Mutational analysis of a minibinder against an FBD domain-containing protein

The target was an FBD domain-containing protein from Fagales.

Target sequence: MVPNIQSRQALTYAVEVAELLPHMPIFKNLEYLAFDESLVNLDSVALLKILQKSPCLKTMEFYGEINLSLDCERNDRILDPVPPCFLSQLNCIKVCNYEGDEKELSAVKILLKNAVALDKMVITCSHHFVEDLENLKKVHEQLLKLRRGSKHCELVFDLYLS

Starting binder sequence: MKSYYGTIKYKPIKSDSDAEPGIYDLEVEEGVDDDGDKTTTYTFEYTDPDGQSYLLTLTITEKEVD

The two are predicted to dock like this:
Amino acid sequence: MVPNIQSRQALTYAVEVAELLPHMPIFKNLEYLAFDESLVNLDSVALLKILQKSPCLKTMEFYGEINLSLDCERNDRILDPVPPCFLSQLNCIKVCNYEGDEKELSAVKILLKNAVALDKMVITCSHHFVEDLENLKKVHEQLLKLRRGSKHCELVFDLYLS
Amino acid sequence: MKSYYGTIKYKPIKSDSDAEPGIYDLEVEEGVDDDGDKTTTYTFEYTDPDGQSYLLTLTITEKEVD
């Protein structure tokens, strides 16, 4: 099958963008990375580049919402190639204030699939779930069904009560 | 023993309609935070394929671990 021309042009362009940051150093001693913002786009080329330059990263912590582009034809290509830290050193991912929407579930799914050395993923649901325990149960069941690239990964599911 | 902690911030900024996607204007600044720990801050602009631009700030802090 011949790929869509628009898809080929997008792939070529993404490769060219990735090549525009040749001077970023290797963060060889970086062990912990926090995403201190309201929204993190997981399909960002800049994020992938930072992760590729962080071979010893052990922990990632997301304080805000994690997002994927809904119109991205390459959802299965996010984190491709898989950053080296995902293959050996990354053993903990923390997701705070989880809201349970489709974009967040998709982002967690991709993280669990690709972090093959992961010991633990901690998902802390936002406070408003206290008033909707049926939805909390549904969200928990959705997360439990996700495929884990790491066979020893523990999923810790918690409710943030402030 | 020393450990290194990073914080990333994505801040949407006004897009130039003619801007090419890419990563631009990398600046590196060394400093010290309020706790007295050494920092290195990498600041750059990222424009995604849809034309939306962001100011990215990666701050790496050196901490004593024990």

All structures and binding outcomes described here are predictions, unsupported by experimental measurement.

(1) G6W and Y42L together appeared to impair predicted binding severely relative to the starting design, which remained the template. Binder Gly6, in the first strand, had formed backbone hydrogen bonds with target Tyr32 and Ala34, while binder Tyr42 had rested against target Pro25 and Phe27. The variant could not be placed reliably on the target. A bulky indole may have obstructed the strand pairing, but its effect could not be separated from the loss of the tyrosine ring.

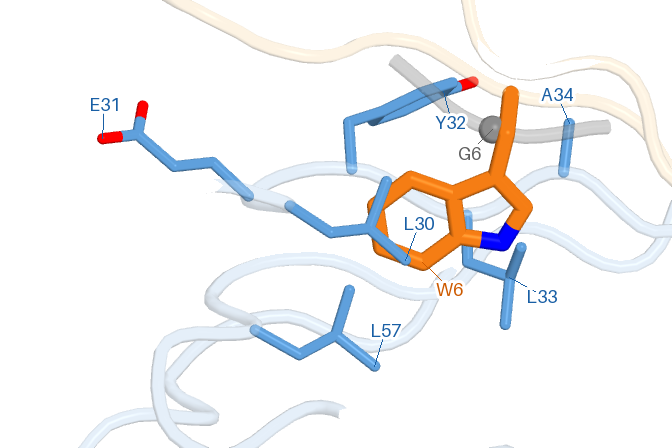
G6W overlaid on the template's pose, with the old side chain in gray, the new one in orange and target residues, including Tyr32, Leu33 and Ala34, in blue. The close-ups each come from a single predicted structure, whose polar contacts are dashed; only those that persist from model to model count as bonds in the text.

(2) L56P was predicted to be neutral for binding relative to the template and was not retained. Binder Leu56, in the fourth strand, had only grazed target Ala46, and proline made no persistent contact. Binder Tyr10 also lost its hydrogen bond to target Ser44. Proline usually disrupts strands, but no net penalty was evident here.

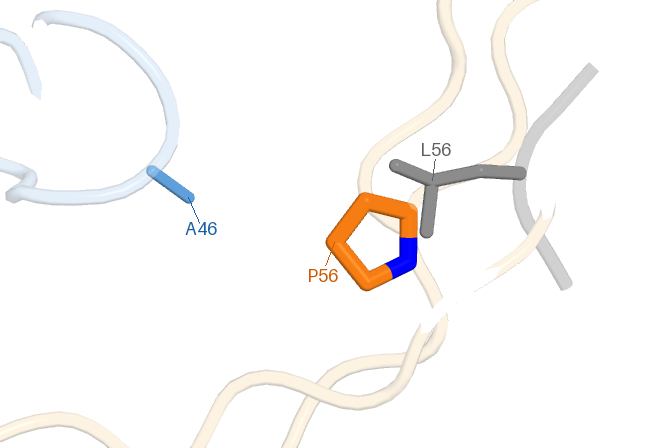
L56P beside target Ala46.

(3) When introduced into this binder, I60A impaired predicted binding and was discarded. Binder Ile60, in the fourth strand, had packed against target Phe27, whereas the alanine variant had no well-defined binding mode. A methyl group was probably too short to cover this aromatic loop residue.

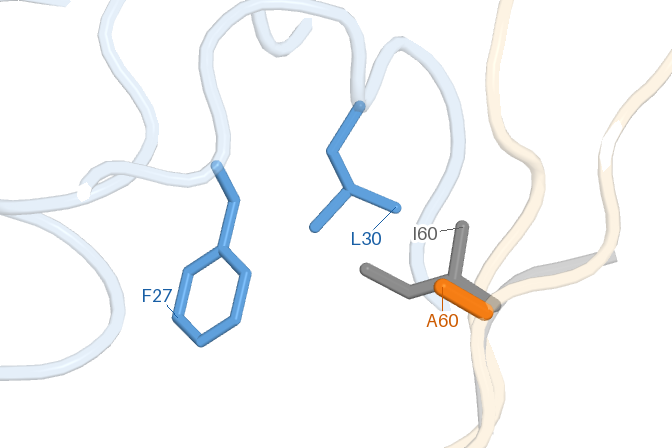
I60A with target Phe27 and Leu30.

(4) Y4S with I23W appeared to have no effect on modelled binding, and the template was kept. Binder Ser4 preserved the tyrosine's contacts with target Asn29, Leu30 and Glu31 and added a backbone hydrogen bond to Asn29. In the second strand, binder Trp23 lay against target Met24, Ala46 and Lys49, where isoleucine had met Leu21 and Ala46. The binder shifted, and its Tyr10 and Tyr46 lost hydrogen bonds to target Ser44 and Val45, respectively, possibly offsetting the gains.

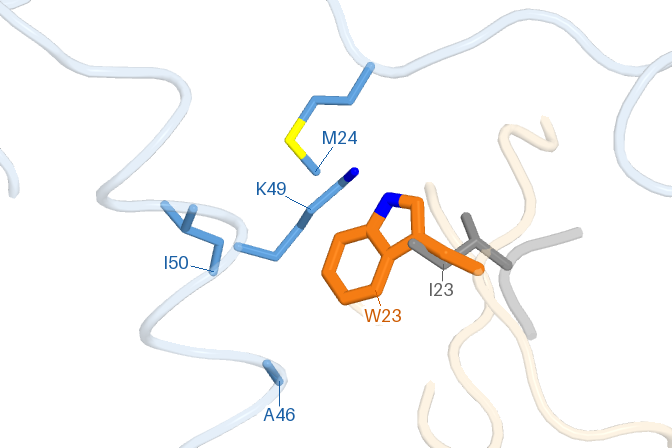
I23W with target Met24, Ala46, Lys49 and Ile50, with the earlier binder overlaid on the new pose.

(5) Y46E was predicted to be strongly beneficial for binding, and this variant became the template. Binder Tyr46, in the third strand, had covered target Ser44, Val45 and Ala46 and hydrogen-bonded to the Val45 backbone. Glutamate kept that bond and added others to target Tyr13 and Ser44. A carboxylate plausibly suited this site because target Val45 begins a helix, where backbone amides are free to donate hydrogen bonds. As the binder repositioned, its Tyr10 left target Glu37, packed against Leu39 and hydrogen-bonded to Ser38 and Asn41.

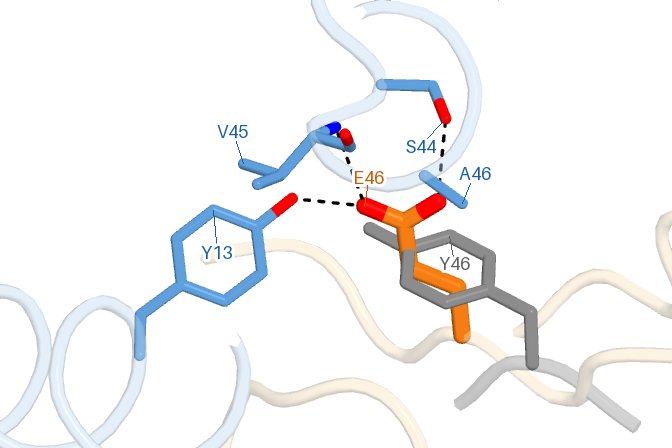
Y46E with target Tyr13, Ser44, Val45 and Ala46.

(6) When introduced into the new template, L56Y weakened predicted binding and was rejected. Binder Leu56 had lightly touched target Ser44, Ala46, Leu47 and Ile50. Tyrosine packed against target Ala46 and hydrogen-bonded to Ser44, but the binder moved, and its Tyr10 lost hydrogen bonds to target Ser38 and Ser44. The larger side chain seemed to gain its contacts at a neighbor's expense.

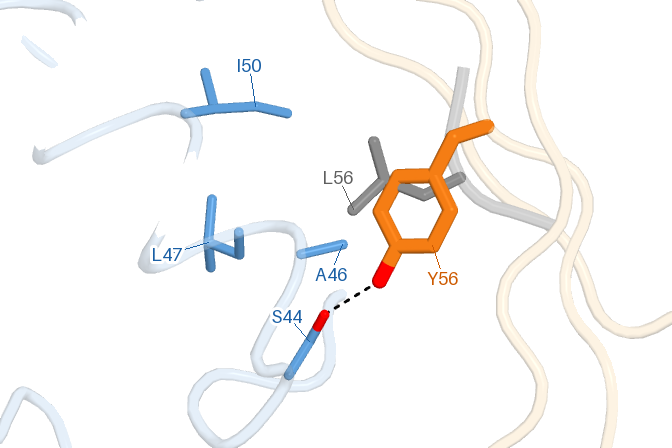
L56Y with target Ser44, Ala46, Leu47 and Ile50.

(7) Y10D with E46L appeared to impair computed binding greatly, and neither was kept. Binder Tyr10 had engaged target Ser38 through Asn41 and Ser44, whereas aspartate contacted only target Glu37. Binder Leu46 touched target Ala46 but could not reproduce the glutamate's hydrogen bonds to target Tyr13, Ser44 and Val45. The pose also changed. Either mutation could have accounted for the decline.

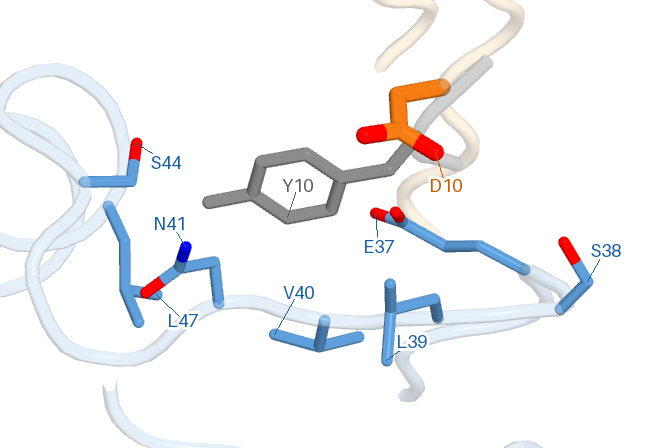
Y10D with target Glu37 through Asn41, Ser44 and Leu47.

(8) E27T was expected to be neutral for binding relative to the template and was not adopted. Neither side chain at this second-strand position made lasting contact with the target. The binder shifted and its Ile23 lost contact with target Leu20, without evident cost.

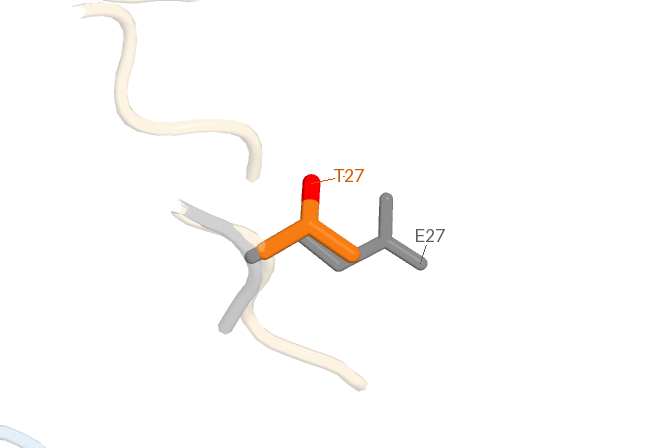
E27T, with the earlier binder overlaid on the new pose and no target residue near enough to draw.

(9) When introduced together, L26V and Y54F improved predicted binding, and both entered the template. Binder residue 26 stayed marginal, brushing target Leu21 instead of His23. In the fourth strand, binder Phe54 packed against target Ser44, where tyrosine had met Asn41. Binder Leu56 settled against target Ala46 and Leu47, and binder Ile23 exchanged target Leu20 for Leu21, although binder Tyr10 lost its hydrogen bond to target Ser44. Closer nonpolar packing may explain the gain, which could not be assigned to either mutation alone.

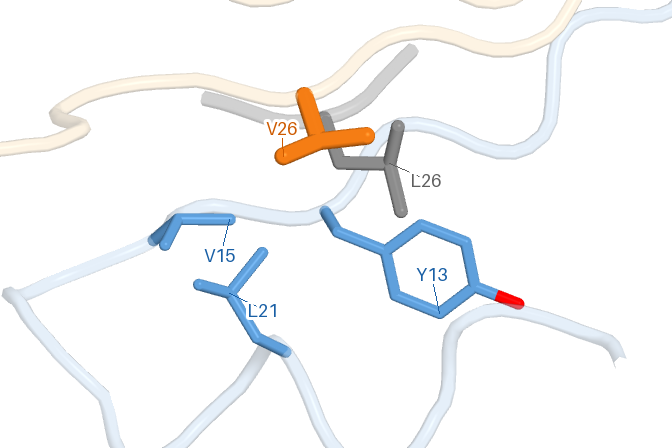
L26V with target Tyr13, Val15 and Leu21, with the earlier binder overlaid on the new pose.

(10) L56Y, on this template, appeared to impair modelled binding severely and was again rejected. Tyrosine hydrogen-bonded to target Ser44 and still met Ala46, but gave up the leucine's packing against Leu47. The binder moved, and its Tyr10 lost the backbone hydrogen bond to target Ser38 and packing against Asn41. New hydrogen bonds elsewhere did not compensate. The penalty may have grown because leucine had become better seated.

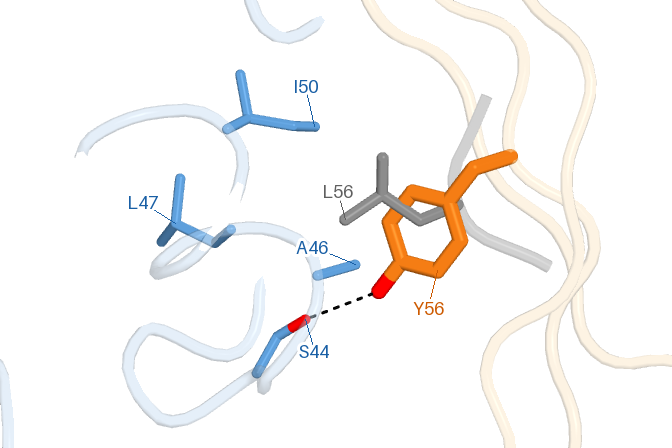
L56Y beside target Ser44, Ala46, Leu47 and Ile50.

(11) I8R was predicted to be highly detrimental to binding, leaving the template unchanged. Binder Ile8 had packed against target Leu33 and Phe35 while its backbone paired with Ala34 and Asp36. No reliable pose was obtained with arginine. A long, charged side chain on this hydrophobic surface probably disturbed both the packing and the strand pairing.

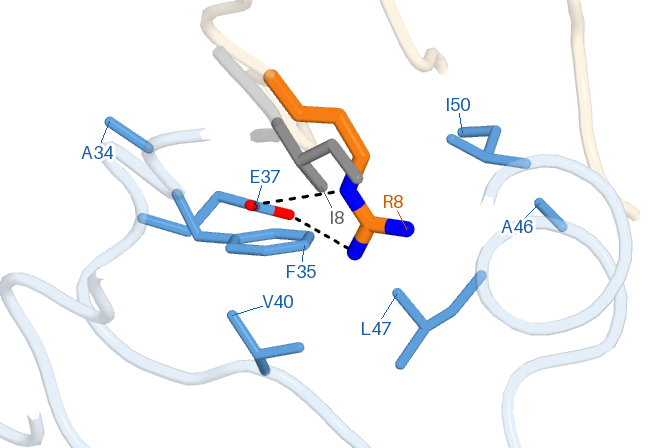
I8R with target residues including Ala34, Phe35, Val40, Leu47 and Ile50.

(12) When introduced into the template, L58F improved predicted binding and was carried forward. Binder Leu58, in the fourth strand, had contacted target Phe27 and Ile50. Phenylalanine kept those contacts and also reached target Leu30 and Leu33, and in the adjusted pose binder Tyr42 met target Met24. The larger ring presumably filled the hydrophobic space between the target's loop, strand and helix more completely.

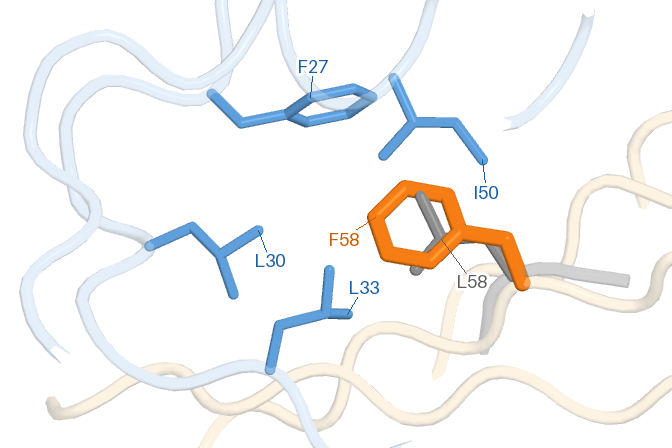
L58F with target Phe27, Leu30, Leu33 and Ile50.

(13) V32T with T47V appeared to leave computed binding unchanged, and neither was retained. These binder positions, in the second and third strands, had no stable target contact before or after mutation. Exchanging similarly shaped side chains away from the contact surface seemed to matter little.

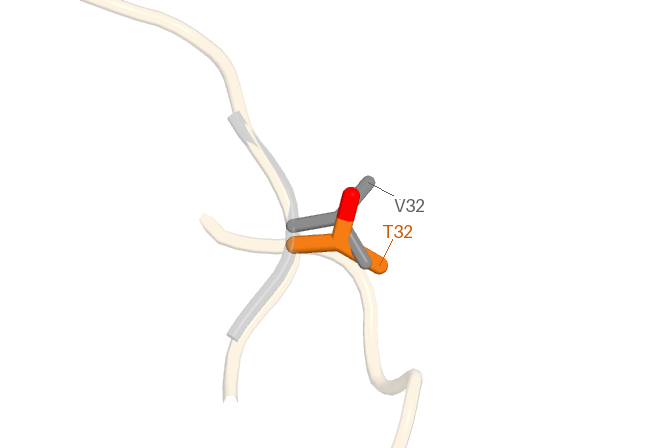
V32T, with no target residue near enough to draw.

(14) L56Y was predicted, relative to the template carrying Phe58, to be strongly detrimental to binding and was discarded. Tyrosine again traded packing against target Leu47 for a hydrogen bond to Ser44, and the binder shifted. Despite some new contacts, binder Tyr10 lost its packing against target Phe35 and its backbone bond to Ser38, and binder Phe44 separated from target Ile50. The Ser38 bond had disappeared with this mutation on each template, suggesting a recurring steric displacement.

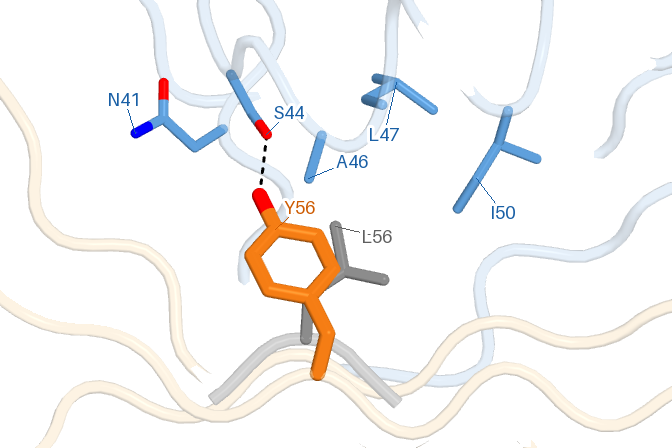
L56Y with target Asn41, Ser44, Ala46, Leu47 and Ile50.

(15) When introduced into this binder, T7I had no appreciable effect on predicted binding and was not kept. Binder Thr7 had only skimmed target Leu33 and Ala34, and isoleucine added merely a slight contact with Asp36. Because side chains alternate along a strand, this one probably pointed away from the hydrophobic surface engaged by binder Ile8.

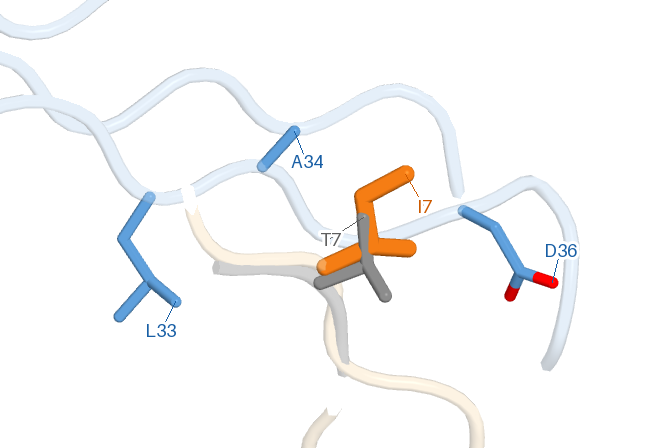
T7I with target Leu33, Ala34 and Asp36.

(16) Y10P appeared to impair modelled binding, so the template stood. Binder Tyr10 had packed against target Phe35, Leu39, Val40 and Asn41 and hydrogen-bonded to the Asn41 backbone. Proline preserved the backbone bond to target Ser38 but packed only against Ser38 and Val40. Binder Pro49 and Asp50 also lost their packing and salt bridge, respectively, with target Arg74. The tyrosine side chain therefore seemed to contribute beyond what its backbone supplied.

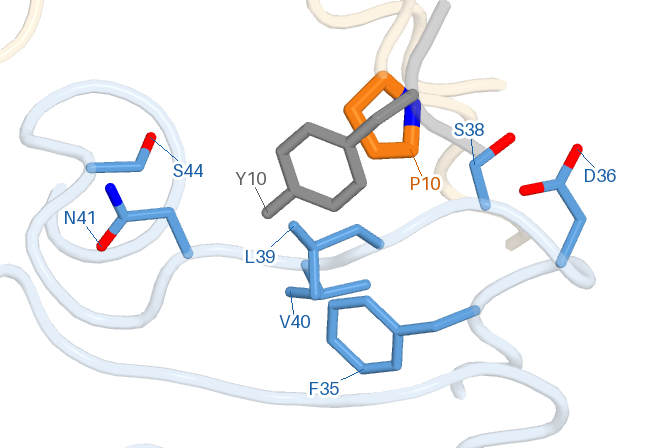
Y10P with target residues including Phe35 and Ser38 through Asn41.

(17) Y10P combined with E27T was expected to be detrimental to binding relative to the template and was rejected. Binder Pro10 showed the same reduced contacts with target Ser38 and Val40, while binder Thr27 remained outside the interface. In the shifted pose, binder Tyr24 reached target Thr12, but binder Phe54 and Leu56 lost target Asn41 and Leu47, respectively. The single mutations pointed to proline as the probable cause.

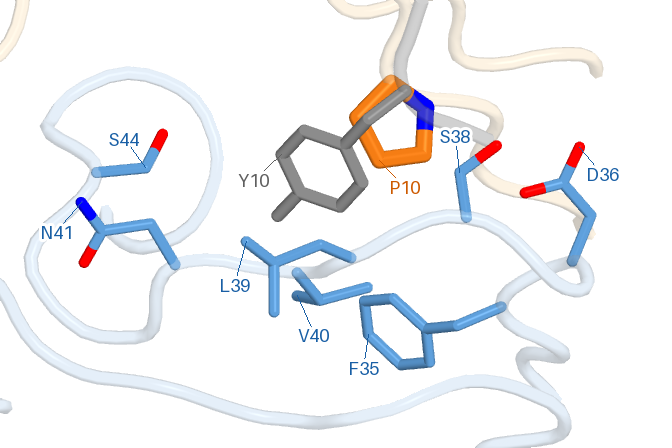
Y10P in the variant also carrying E27T, with target residues including Phe35, Ser38, Val40 and Asn41.

(18) When introduced into the template, Y42N weakened predicted binding and was not adopted. Binder Tyr42, in the third strand, had lain against target Met24 and Phe27, whereas asparagine made no sustained contact. A short, polar amide was presumably unable to replace an aromatic ring on this nonpolar patch.

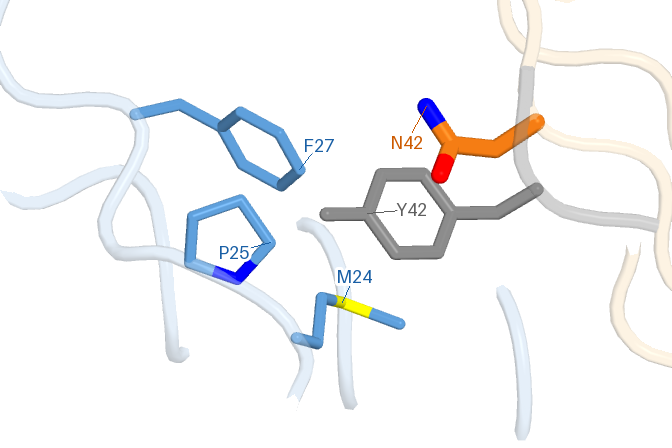
Y42N with target Met24, Pro25 and Phe27.

(19) Y24Q appeared to have no effect on computed binding, and the template was retained. Binder Tyr24, in the second strand, had packed against target Ala10, while glutamine only brushed target Tyr13 and Val17. This aromatic contact was probably peripheral and contributed little.

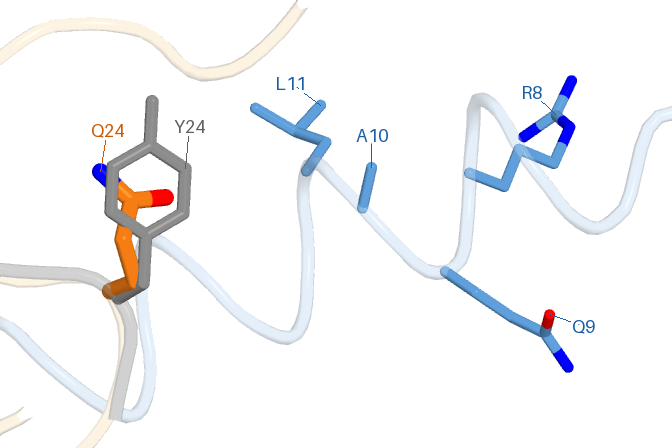
Y24Q with target Arg8, Gln9, Ala10 and Leu11.

The best design overall was variant 12, which carried L26V, Y46E, Y54F and L58F. Its interface was modelled with confidence, and its predicted binding was far better than that of the starting design.

Final binder sequence: MKSYYGTIKYKPIKSDSDAEPGIYDVEVEEGVDDDGDKTTTYTFEETDPDGQSFLLTFTITEKEVD

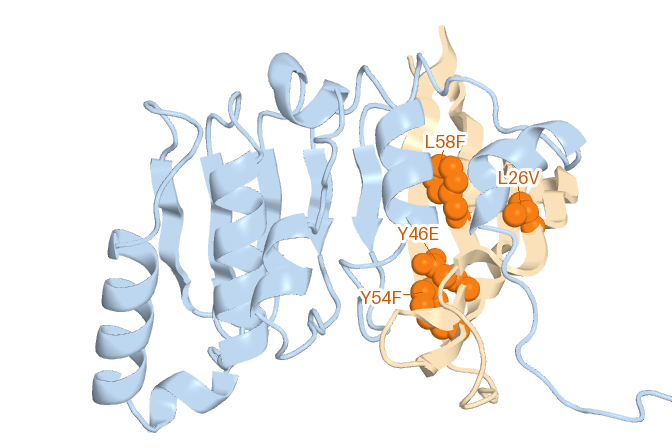
The final complex, with the target in pale blue, the binder in pale orange and side chains that differ from the start as orange spheres.

The predictions favored a binder whose first strand paired with the target from Tyr32 to Asp36. On that binder strand they supported keeping Gly6, although it was never mutated alone, a hydrophobic Ile8, and Tyr10, whose ring and hydrogen bonds engaged the target loop from Ser38 to Asn41. At binder position 46 they strongly preferred glutamate to tyrosine, apparently as a hydrogen-bond acceptor for target Ser44 and the start of the adjoining helix.

Elsewhere, the favored surface was mainly nonpolar. Binder Tyr42, Phe44, Phe58 and Ile60 covered the patch formed by target Met24, Phe27, Leu30, Leu33 and Ile50, and binder Leu56 fitted against target Ala46 and Leu47. Binder Val26 and Phe54 were supported only as a pair. The hydrogen bond from binder Asp48 to target Asn41 and the salt bridge from binder Asp50 to target Arg74 were present but not tested directly.

The predictions disfavored arginine at binder position 8, proline at 10, asparagine at 42, alanine at 60 and tyrosine at 56, and were indifferent to the changes tried at 7, 24, 27, 32 and 47. Overall, they favored side chains large enough to fill the target's hydrophobic surface without displacing the neighboring strand and loop contacts.